Designing a minibinder for a putative pterin-4-alpha-carbinolamine dehydratase

A phenylalanine projects from a helix at the center of this site, with binder side chains gathered around it. It belongs to the target, a putative pterin-4-alpha-carbinolamine dehydratase from Gammaproteobacteria. All structures and binding outcomes here are predicted, not measured.

Target sequence: MAKNVPLLDAGELEARLAELNAEALENWTIVDDRLHRRYKFDDFGPAFGFMTQAALVCETMSHHPKWTNVWNVVEIDLLTHRAQGITSLDFELATAMERIARQYLG

Starting binder, 81 residues: DEEEKLEKAARRILRKMLAAPAKEAIENGAISAETERRALAIINDPDATVEEILSQQGKVVAQMEKKLGPRIRIEMTWPDD

Here is the predicted structure of the unmutated complex.
């Protein structure tokens, strides 16, 4: 069930992005008003393992990315459609993805 | 009965995460006939356990990686929240 979560203003976006990137292995960026990350794994197995574990989190949160996988690469764009922008839910999912990715990137 | 709902949802998502690579593997002749048969059976079995689904996904993924390597492309999208 999707929550009605408010849109983050520019200051909140900047602060949360800084917090996320302090722990991320490579920076998340804002591209076309979406929270963007590109992961490059050693091979297909780890890349798809990451996506499989992330999919479980997405289901629990009822919040899903737009993502693609080409061999060892996963590209991710996060947006809360109901809010027409980036919300705390996008950052929550991004944080979870970073924790999962560490298990597969190392 | 929230725990039961969550577990069913998890198995459903894991079957999707098996089905996507299996579809690509079958289209490219990248998995053995036995692996194909077992994968399709598990994809269509709502009672398949998490362990069974993940084990079968591992076999599909390993065979794809060996046979196709860098040619693998899996396009998955989800509806917006």
């Amino acid at each position: 069930m999707a929550k009605n979560v408010p849109l983050l203003d520019a200051g909140e976006l900047e602060a949360r992005l800084a917090e996320l990137n302090a722990e991320a292995l490579e920076n998340w960026t804002i591209v076309d008003d979406r929270l963007h990350r590109r992961y490059k794994f050693d091979d297909f197995g780890p890349a798809f393992g990451f996506m499989t574990q992330a999919a479980l989190v997405c289901e629990t949160m009822s919040h899903h990315p737009k993502w693609t996988n080409v061999w060892n690469v996963v590209e991710i764009d996060l947006l809360t459609h109901r809010a027409q922008g980036i919300t705390s839910l996008d950052f929550e999912l991004a944080t979870a993805m970073e924790r999962i990715a560490r298990q597969y990137l190392g | 009965d929230e725990e039961e709902k969550l577990e069913k949802a998890a198995r459903r998502i894991l079957r999707k995460m098996l089905a996507a690579p299996a579809k690509e593997a079958i289209e490219n002749g990248a998995i053995s006939a036995e692996t194909e048969r077992r994968a399709l059976a598990i994809i269509n079995d709502p009672d398949a356990t998490v362990e069974e689904i993940l084990s079968q996904q591992g076999k599909v993924v390993a065979q794809m990686e060996k046979k196709l390597g860098p040619r693998i492309r899996i396009e998955m999208t989800w509806p917006d929240d």

That phenylalanine is target F48. The binder's first helix lies against it and target M51, T52, A55, L56 and E59, while its third helix covers target F44 and F48. The binder's tail loop pairs its backbone with target N69 and W71, then tucks W78 against target A55, H64 and W67.

Every change is made in the binder. Each mutant is compared with the parent, the best design so far, and its changes are carried forward only where stated.

1. With I13M and E65L, is predicted binding tightened or loosened? Result: Loosened, by the look of it. Methionine in the first helix keeps isoleucine's contacts with target A55 and E59 and adds L56. Leucine in the third helix leaves target D43 and only grazes F44 and W71. Binder M76 gains contacts, but binder Q57 loses its hydrogen bond to target T52 and binder M64 leaves target F44. Neither change can be blamed alone.

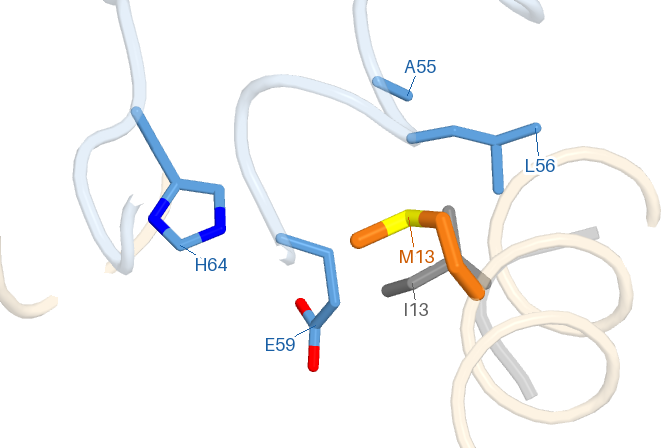
I13M near target A55, L56, E59 and H64, with the old side chain gray, the new one orange and target residues blue. Dashes in these pictures mark polar contacts in a single prediction; the description keeps to bonds found in a majority of the models.

2. Weaker or stronger in prediction: the binder with E2P and M76I? Result: Stronger, and this becomes the parent. Position 2 has no lasting target contact before or after. In the tail, methionine only brushes target F48 and W67, whereas isoleucine rests on F48. Better hydrophobic packing is a plausible cause, though the proline's share is unknown.

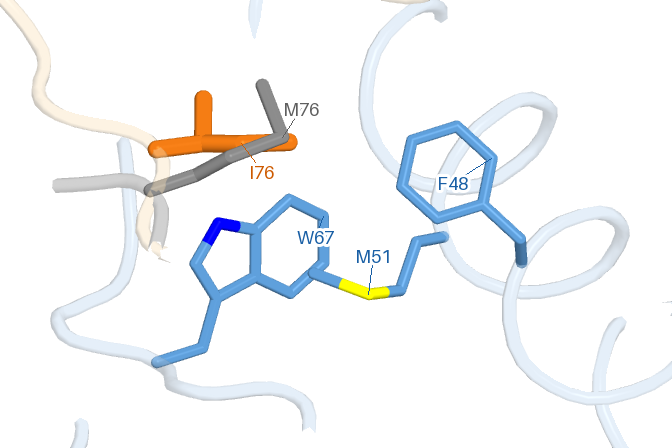
M76I beside target F48, M51 and W67.

3. Do Q57S and P70W cost us anything in binding? Result: Yes, a large loss is predicted. In the third helix, glutamine lies against target F48 and hydrogen-bonds to T52, while the shorter serine scarcely reaches F48. Tryptophan in the loop meets target W71 more fully than proline does, but binder I76 loses its hold on target F48.

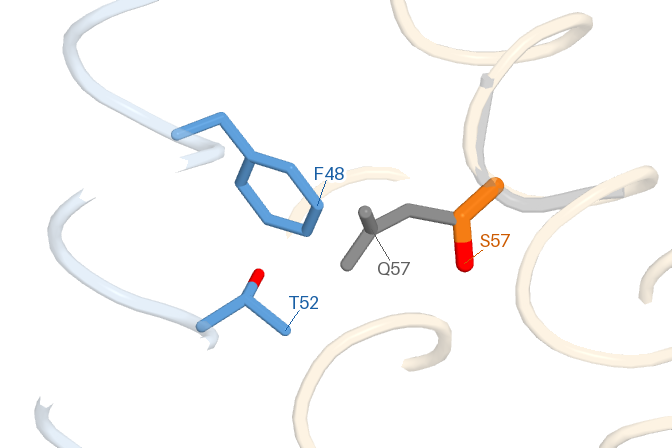
Q57S with target F48 and T52.

4. What is the expected effect of A10D and P70V? Result: Expected to diminish binding greatly. Aspartate in the first helix settles against target L56, and valine in the loop against target W71, where the old residues make only glancing contact. These contacts do not explain the loss. Aspartate's poor fit to helices or the removal of proline's rigidity may matter.

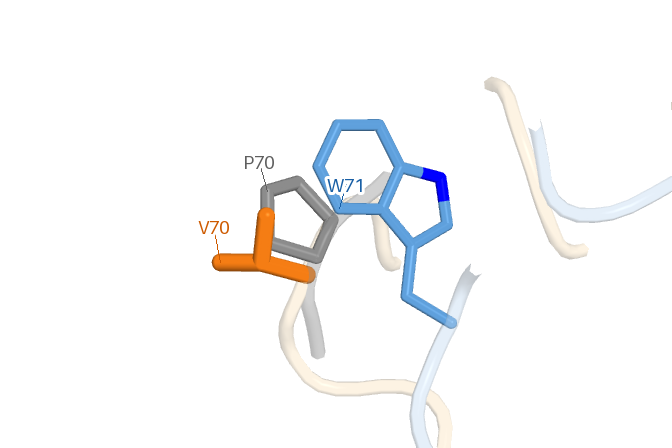
P70V next to target W71.

5. Is the mutant with A9H and D81H predicted to bind better or worse than the parent? Result: Worse. Histidine in the first helix keeps alanine's contact with target E59 and adds a hydrogen bond. At the binder's tip, aspartate rests on target H81, but its replacement only skims target S62 and R82. A looser tip may outweigh the new bond.

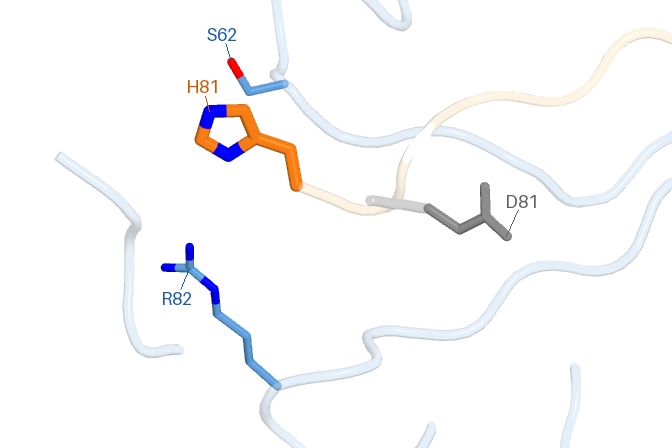
D81H near target S62 and R82, with the old binder laid onto the new pose.

6. If M17E and Q57M go into the binder, is the modelled complex more or less stable? Result: Far less stable. In the parent, M17 of the first helix nestles among target F48, M51, T52 and A55, and binder Q57 hydrogen-bonds to target T52. The mutant cannot be placed reliably, so its contacts are unknown. Burying a charge in this largely nonpolar patch is probably costly.

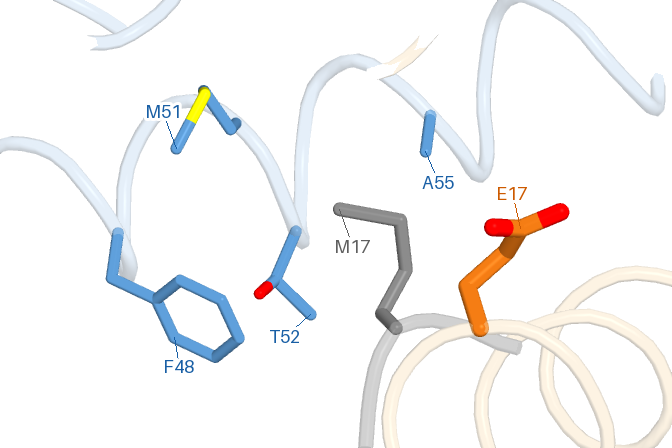
M17E with target F48, M51, T52 and A55.

7. With W78F, is predicted binding tightened or loosened? Result: Seemingly neither, and the parent stays. Phenylalanine in the tail meets the same target residues as tryptophan: A55, H64 and W67. A smaller aromatic ring appears sufficient, which suggests that tryptophan's ring nitrogen contributes little here.

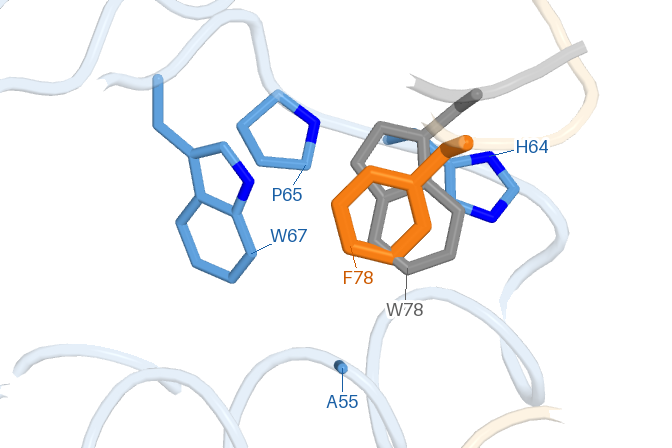
W78F among target A55, H64, P65 and W67.

8. Weaker or stronger: the binder with L14D and I76V? Result: Much weaker, as modelled. Leucine in the first helix leans on target L56, whereas aspartate only grazes T52. In the tail, valine trades target F48 for packing and backbone hydrogen bonding with W67. Binder M64 also leaves target F44. The lost hydrophobic contacts probably outweigh the new bonding.

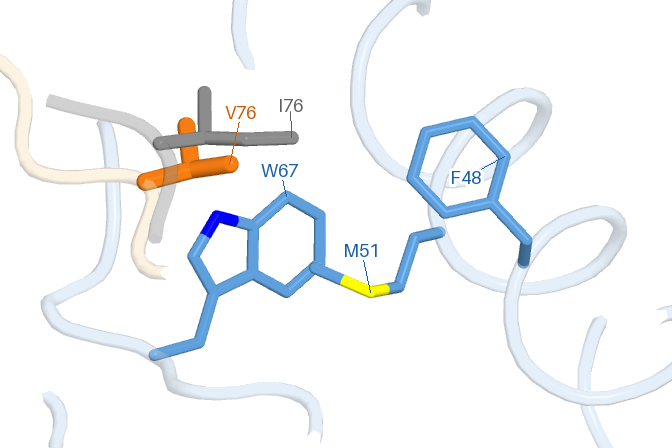
I76V beside target F48, M51 and W67.

9. Do V61P and E65S cost us any predicted binding? Result: Yes, a great deal is lost. Both parent residues sit in the third helix against target F44, with the glutamate also touching target D43. No dependable arrangement emerges for the mutant. Proline lacks the backbone hydrogen that a helix needs, so it may distort this part of the binder.

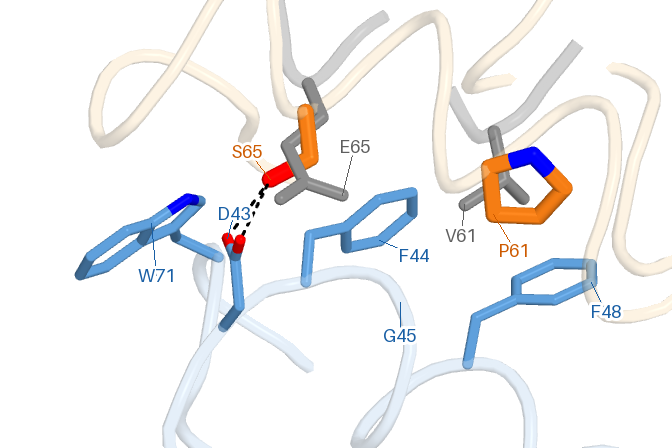
V61P and E65S with target D43, F44, G45, F48 and W71.

10. In short, what is the expected effect of I72L? Result: Expected to diminish binding sharply. Leucine keeps this tail position's contact with target F44 and its backbone hydrogen bond to W71, and adds packing against W71. Elsewhere, binder D81 gains a bond to target H63 and binder E65 loses its packing against target D43. These small shifts do not explain so large a drop. Isoleucine's branching near the backbone may better suit an extended chain.

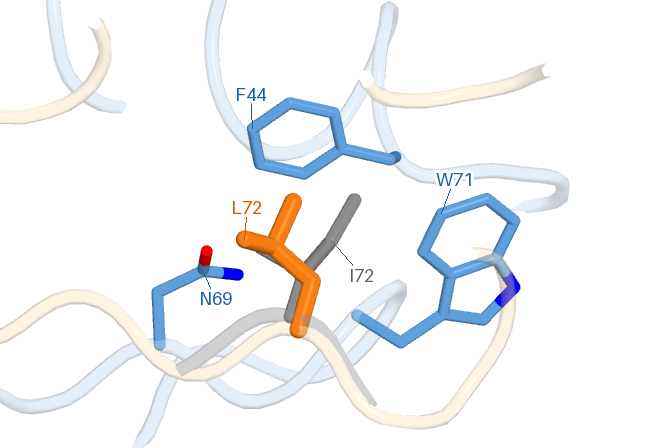
I72L near target F44, N69 and W71.

11. Does the P70N mutant bind better or worse than the parent? Result: Worse; predicted binding drops. Asparagine lies against target W71, which proline only brushes, and binder D81 gains a hydrogen bond to target H63. Every replacement for this proline so far adds contact yet appears in a poorer mutant, suggesting that proline's value lies in shaping the loop.

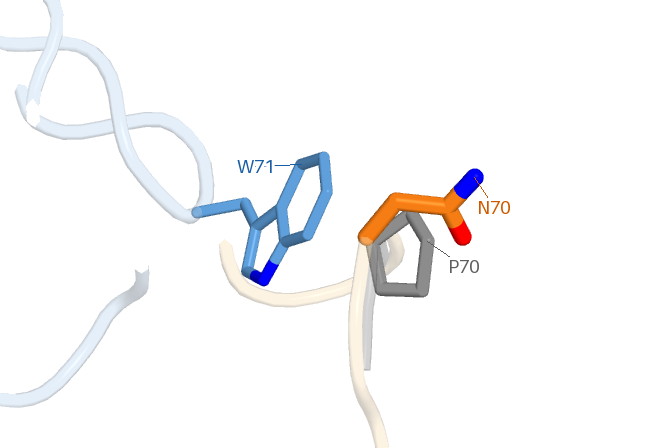
P70N next to target W71.

12. With A10E in the binder, is the computed complex more or less stable? Result: More stable, and this becomes the parent. Glutamate in the first helix rests on target L56, which alanine hardly reaches. Its methylene groups may supply the packing while its charge stays exposed. Aspartate also reaches L56 in mutant 4, but it suits helices less well and is accompanied there by P70V.

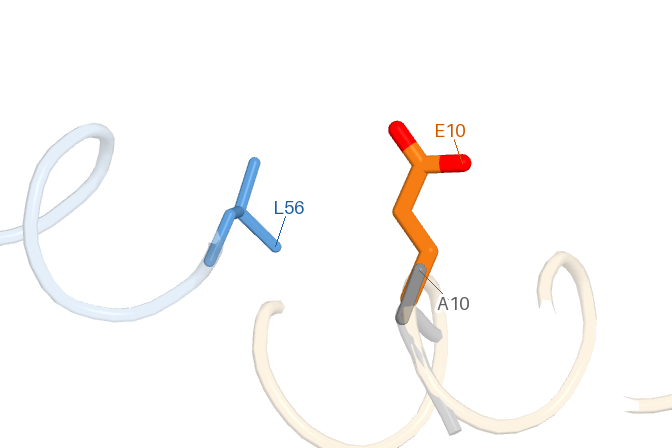
A10E beside target L56.

13. With G69L and W78S, is predicted binding tightened or loosened? Result: Greatly loosened, it appears. In the parent's loop, glycine grazes target W71 and tryptophan sits against target A55, H64 and W67. The mutant's position on the target is uncertain. Serine probably leaves the aromatic pocket unfilled, though losing glycine's flexibility could also hurt.

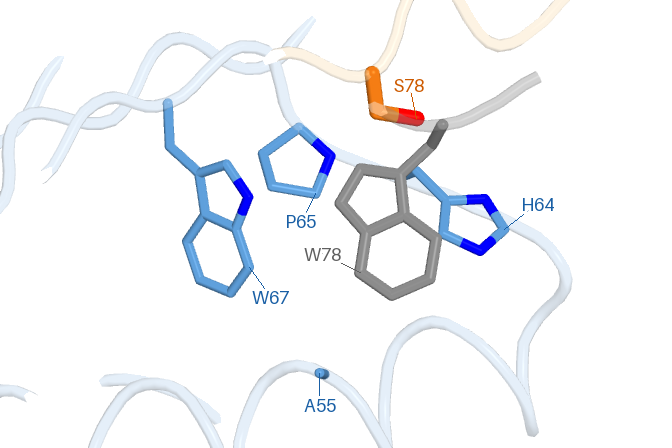
W78S with target A55, H64, P65 and W67.

14. Weaker or stronger: the binder with R12N and E65T? Result: Weaker, by prediction. Arginine in the first helix forms a salt bridge with target E59, while asparagine finds no steady partner. In this parent, binder E65 hydrogen-bonds to the backbone of target F44 and G45, whereas threonine only skims D43 and F44. Either polar loss could be responsible.

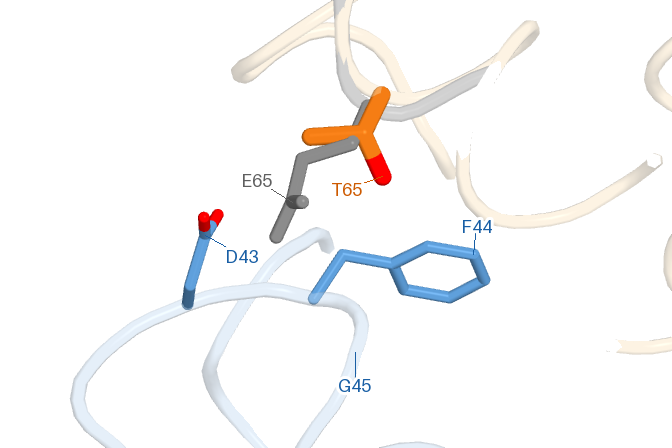
E65T near target D43, F44 and G45.

15. Do E65D and D81N cost us anything? Result: No, predicted binding gains, and this becomes the parent. Aspartate at 65 stays near the like charge of target D43 but swaps hydrogen bonds to the target backbone for one to W71. At the tip, asparagine keeps bonds to target H63 and the backbone of H64, and also bonds with the backbone of L79, H81 and R82. Its amide can both donate and accept hydrogen bonds, which may suit this target loop, but neither change is tested alone.

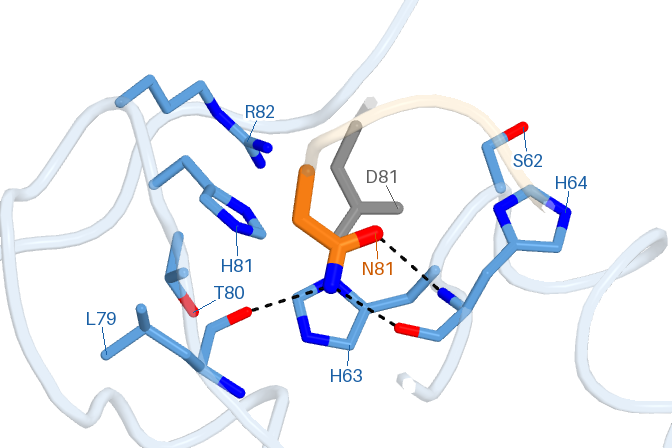
D81N among target S62, H63, H64, L79, T80, H81 and R82.

16. What effect on binding is expected from Q57S alone? Result: Expected to diminish binding. Serine gives up glutamine's packing against target F48 and its hydrogen bond to T52, presumably because it is too short. Binder V61 gains contact with target F48 while binder I74 loses it. Q57S therefore probably accounts for part of the loss in mutant 3.

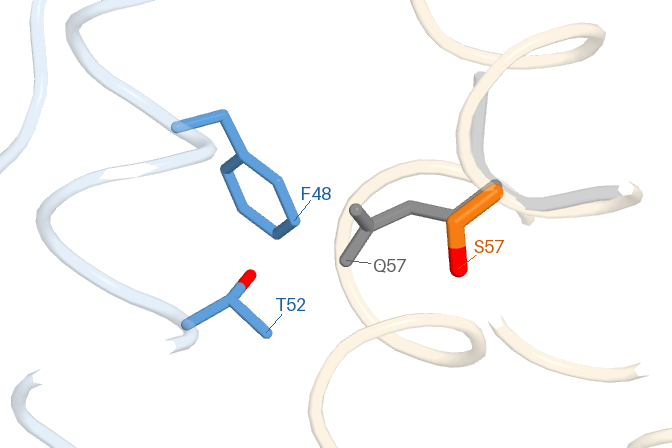
Q57S beside target F48 and T52.

17. Is the mutant with Q57F and R73F predicted to bind better or worse than the parent? Result: Far worse. The parent's glutamine engages target F48 and T52, and its tail arginine lies along target V70. There is no trustworthy placement of the mutant to compare. Phenylalanine at 57 cannot make the hydrogen bond and may crowd the site, but R73F could contribute too.

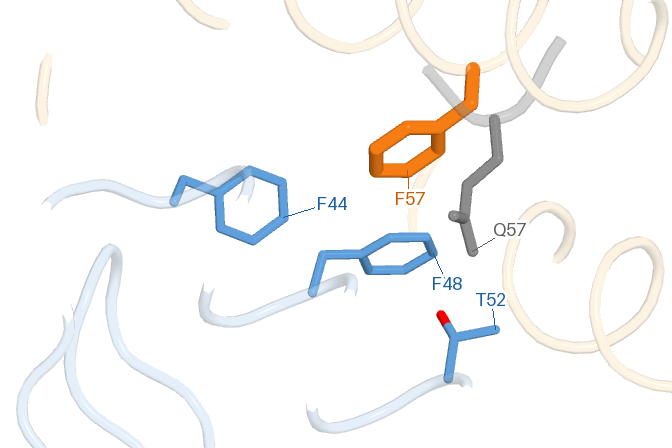
Q57F with target F44, F48 and T52.

18. If E10A and N81D go in, is the modelled complex more or less stable? Result: Less stable. Alanine nearly loses touch with target L56. Aspartate at the tip bonds only with target H64, giving up H63, L79, H81 and R82. Binder W78 also leaves target P65, and binder D80 leaves target H81. Mutant 12 suggests that E10A carries some of the cost, and the sparser bonding at the tip may add to it.

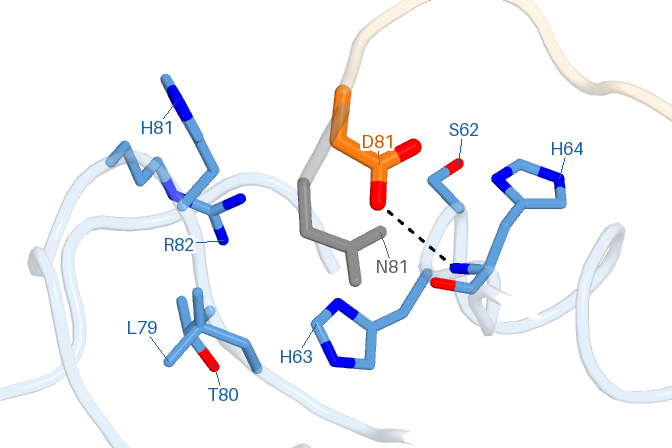
N81D among target S62, H63, H64, L79, T80, H81 and R82.

The best design is mutant 15, which carries E2P, A10E, E65D, M76I and D81N. It is predicted to bind far better than the start, and its interface is modelled with confidence.

Final binder: DPEEKLEKAERRILRKMLAAPAKEAIENGAISAETERRALAIINDPDATVEEILSQQGKVVAQMDKKLGPRIRIEITWPDN

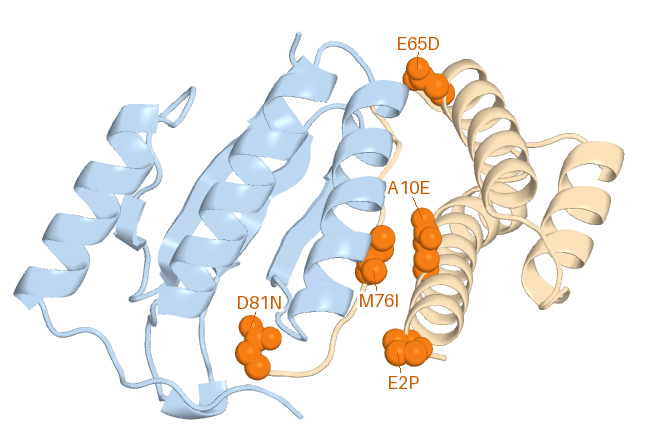
The final complex, with the target pale blue, the binder pale orange and side chains that differ from the start as orange spheres.

What does this target want from a binder? The predictions favor a hydrophobic center: binder I13, L14, M17 and P21 along the target helix from F48 to L56, and binder V61, M64, I72, I74 and I76 around target F44 and F48. They favor isoleucine over leucine at binder position 72, and accept either tryptophan or phenylalanine at 78.

Among the binder's other positions, single changes support glutamate at 10 against target L56, glutamine at 57 reaching target T52, and proline at 70. Paired changes give less direct support to arginine at 12 for target E59, aspartate at 65 for target W71, and asparagine at 81 for the region around target H63 and H81.

The predictions argue against acidic residues at binder positions 14 and 17, proline within the third helix and serine at 78, although each is seen only alongside another change. They also argue against shortening binder Q57 or replacing binder P70, even when the replacement touches more of the target.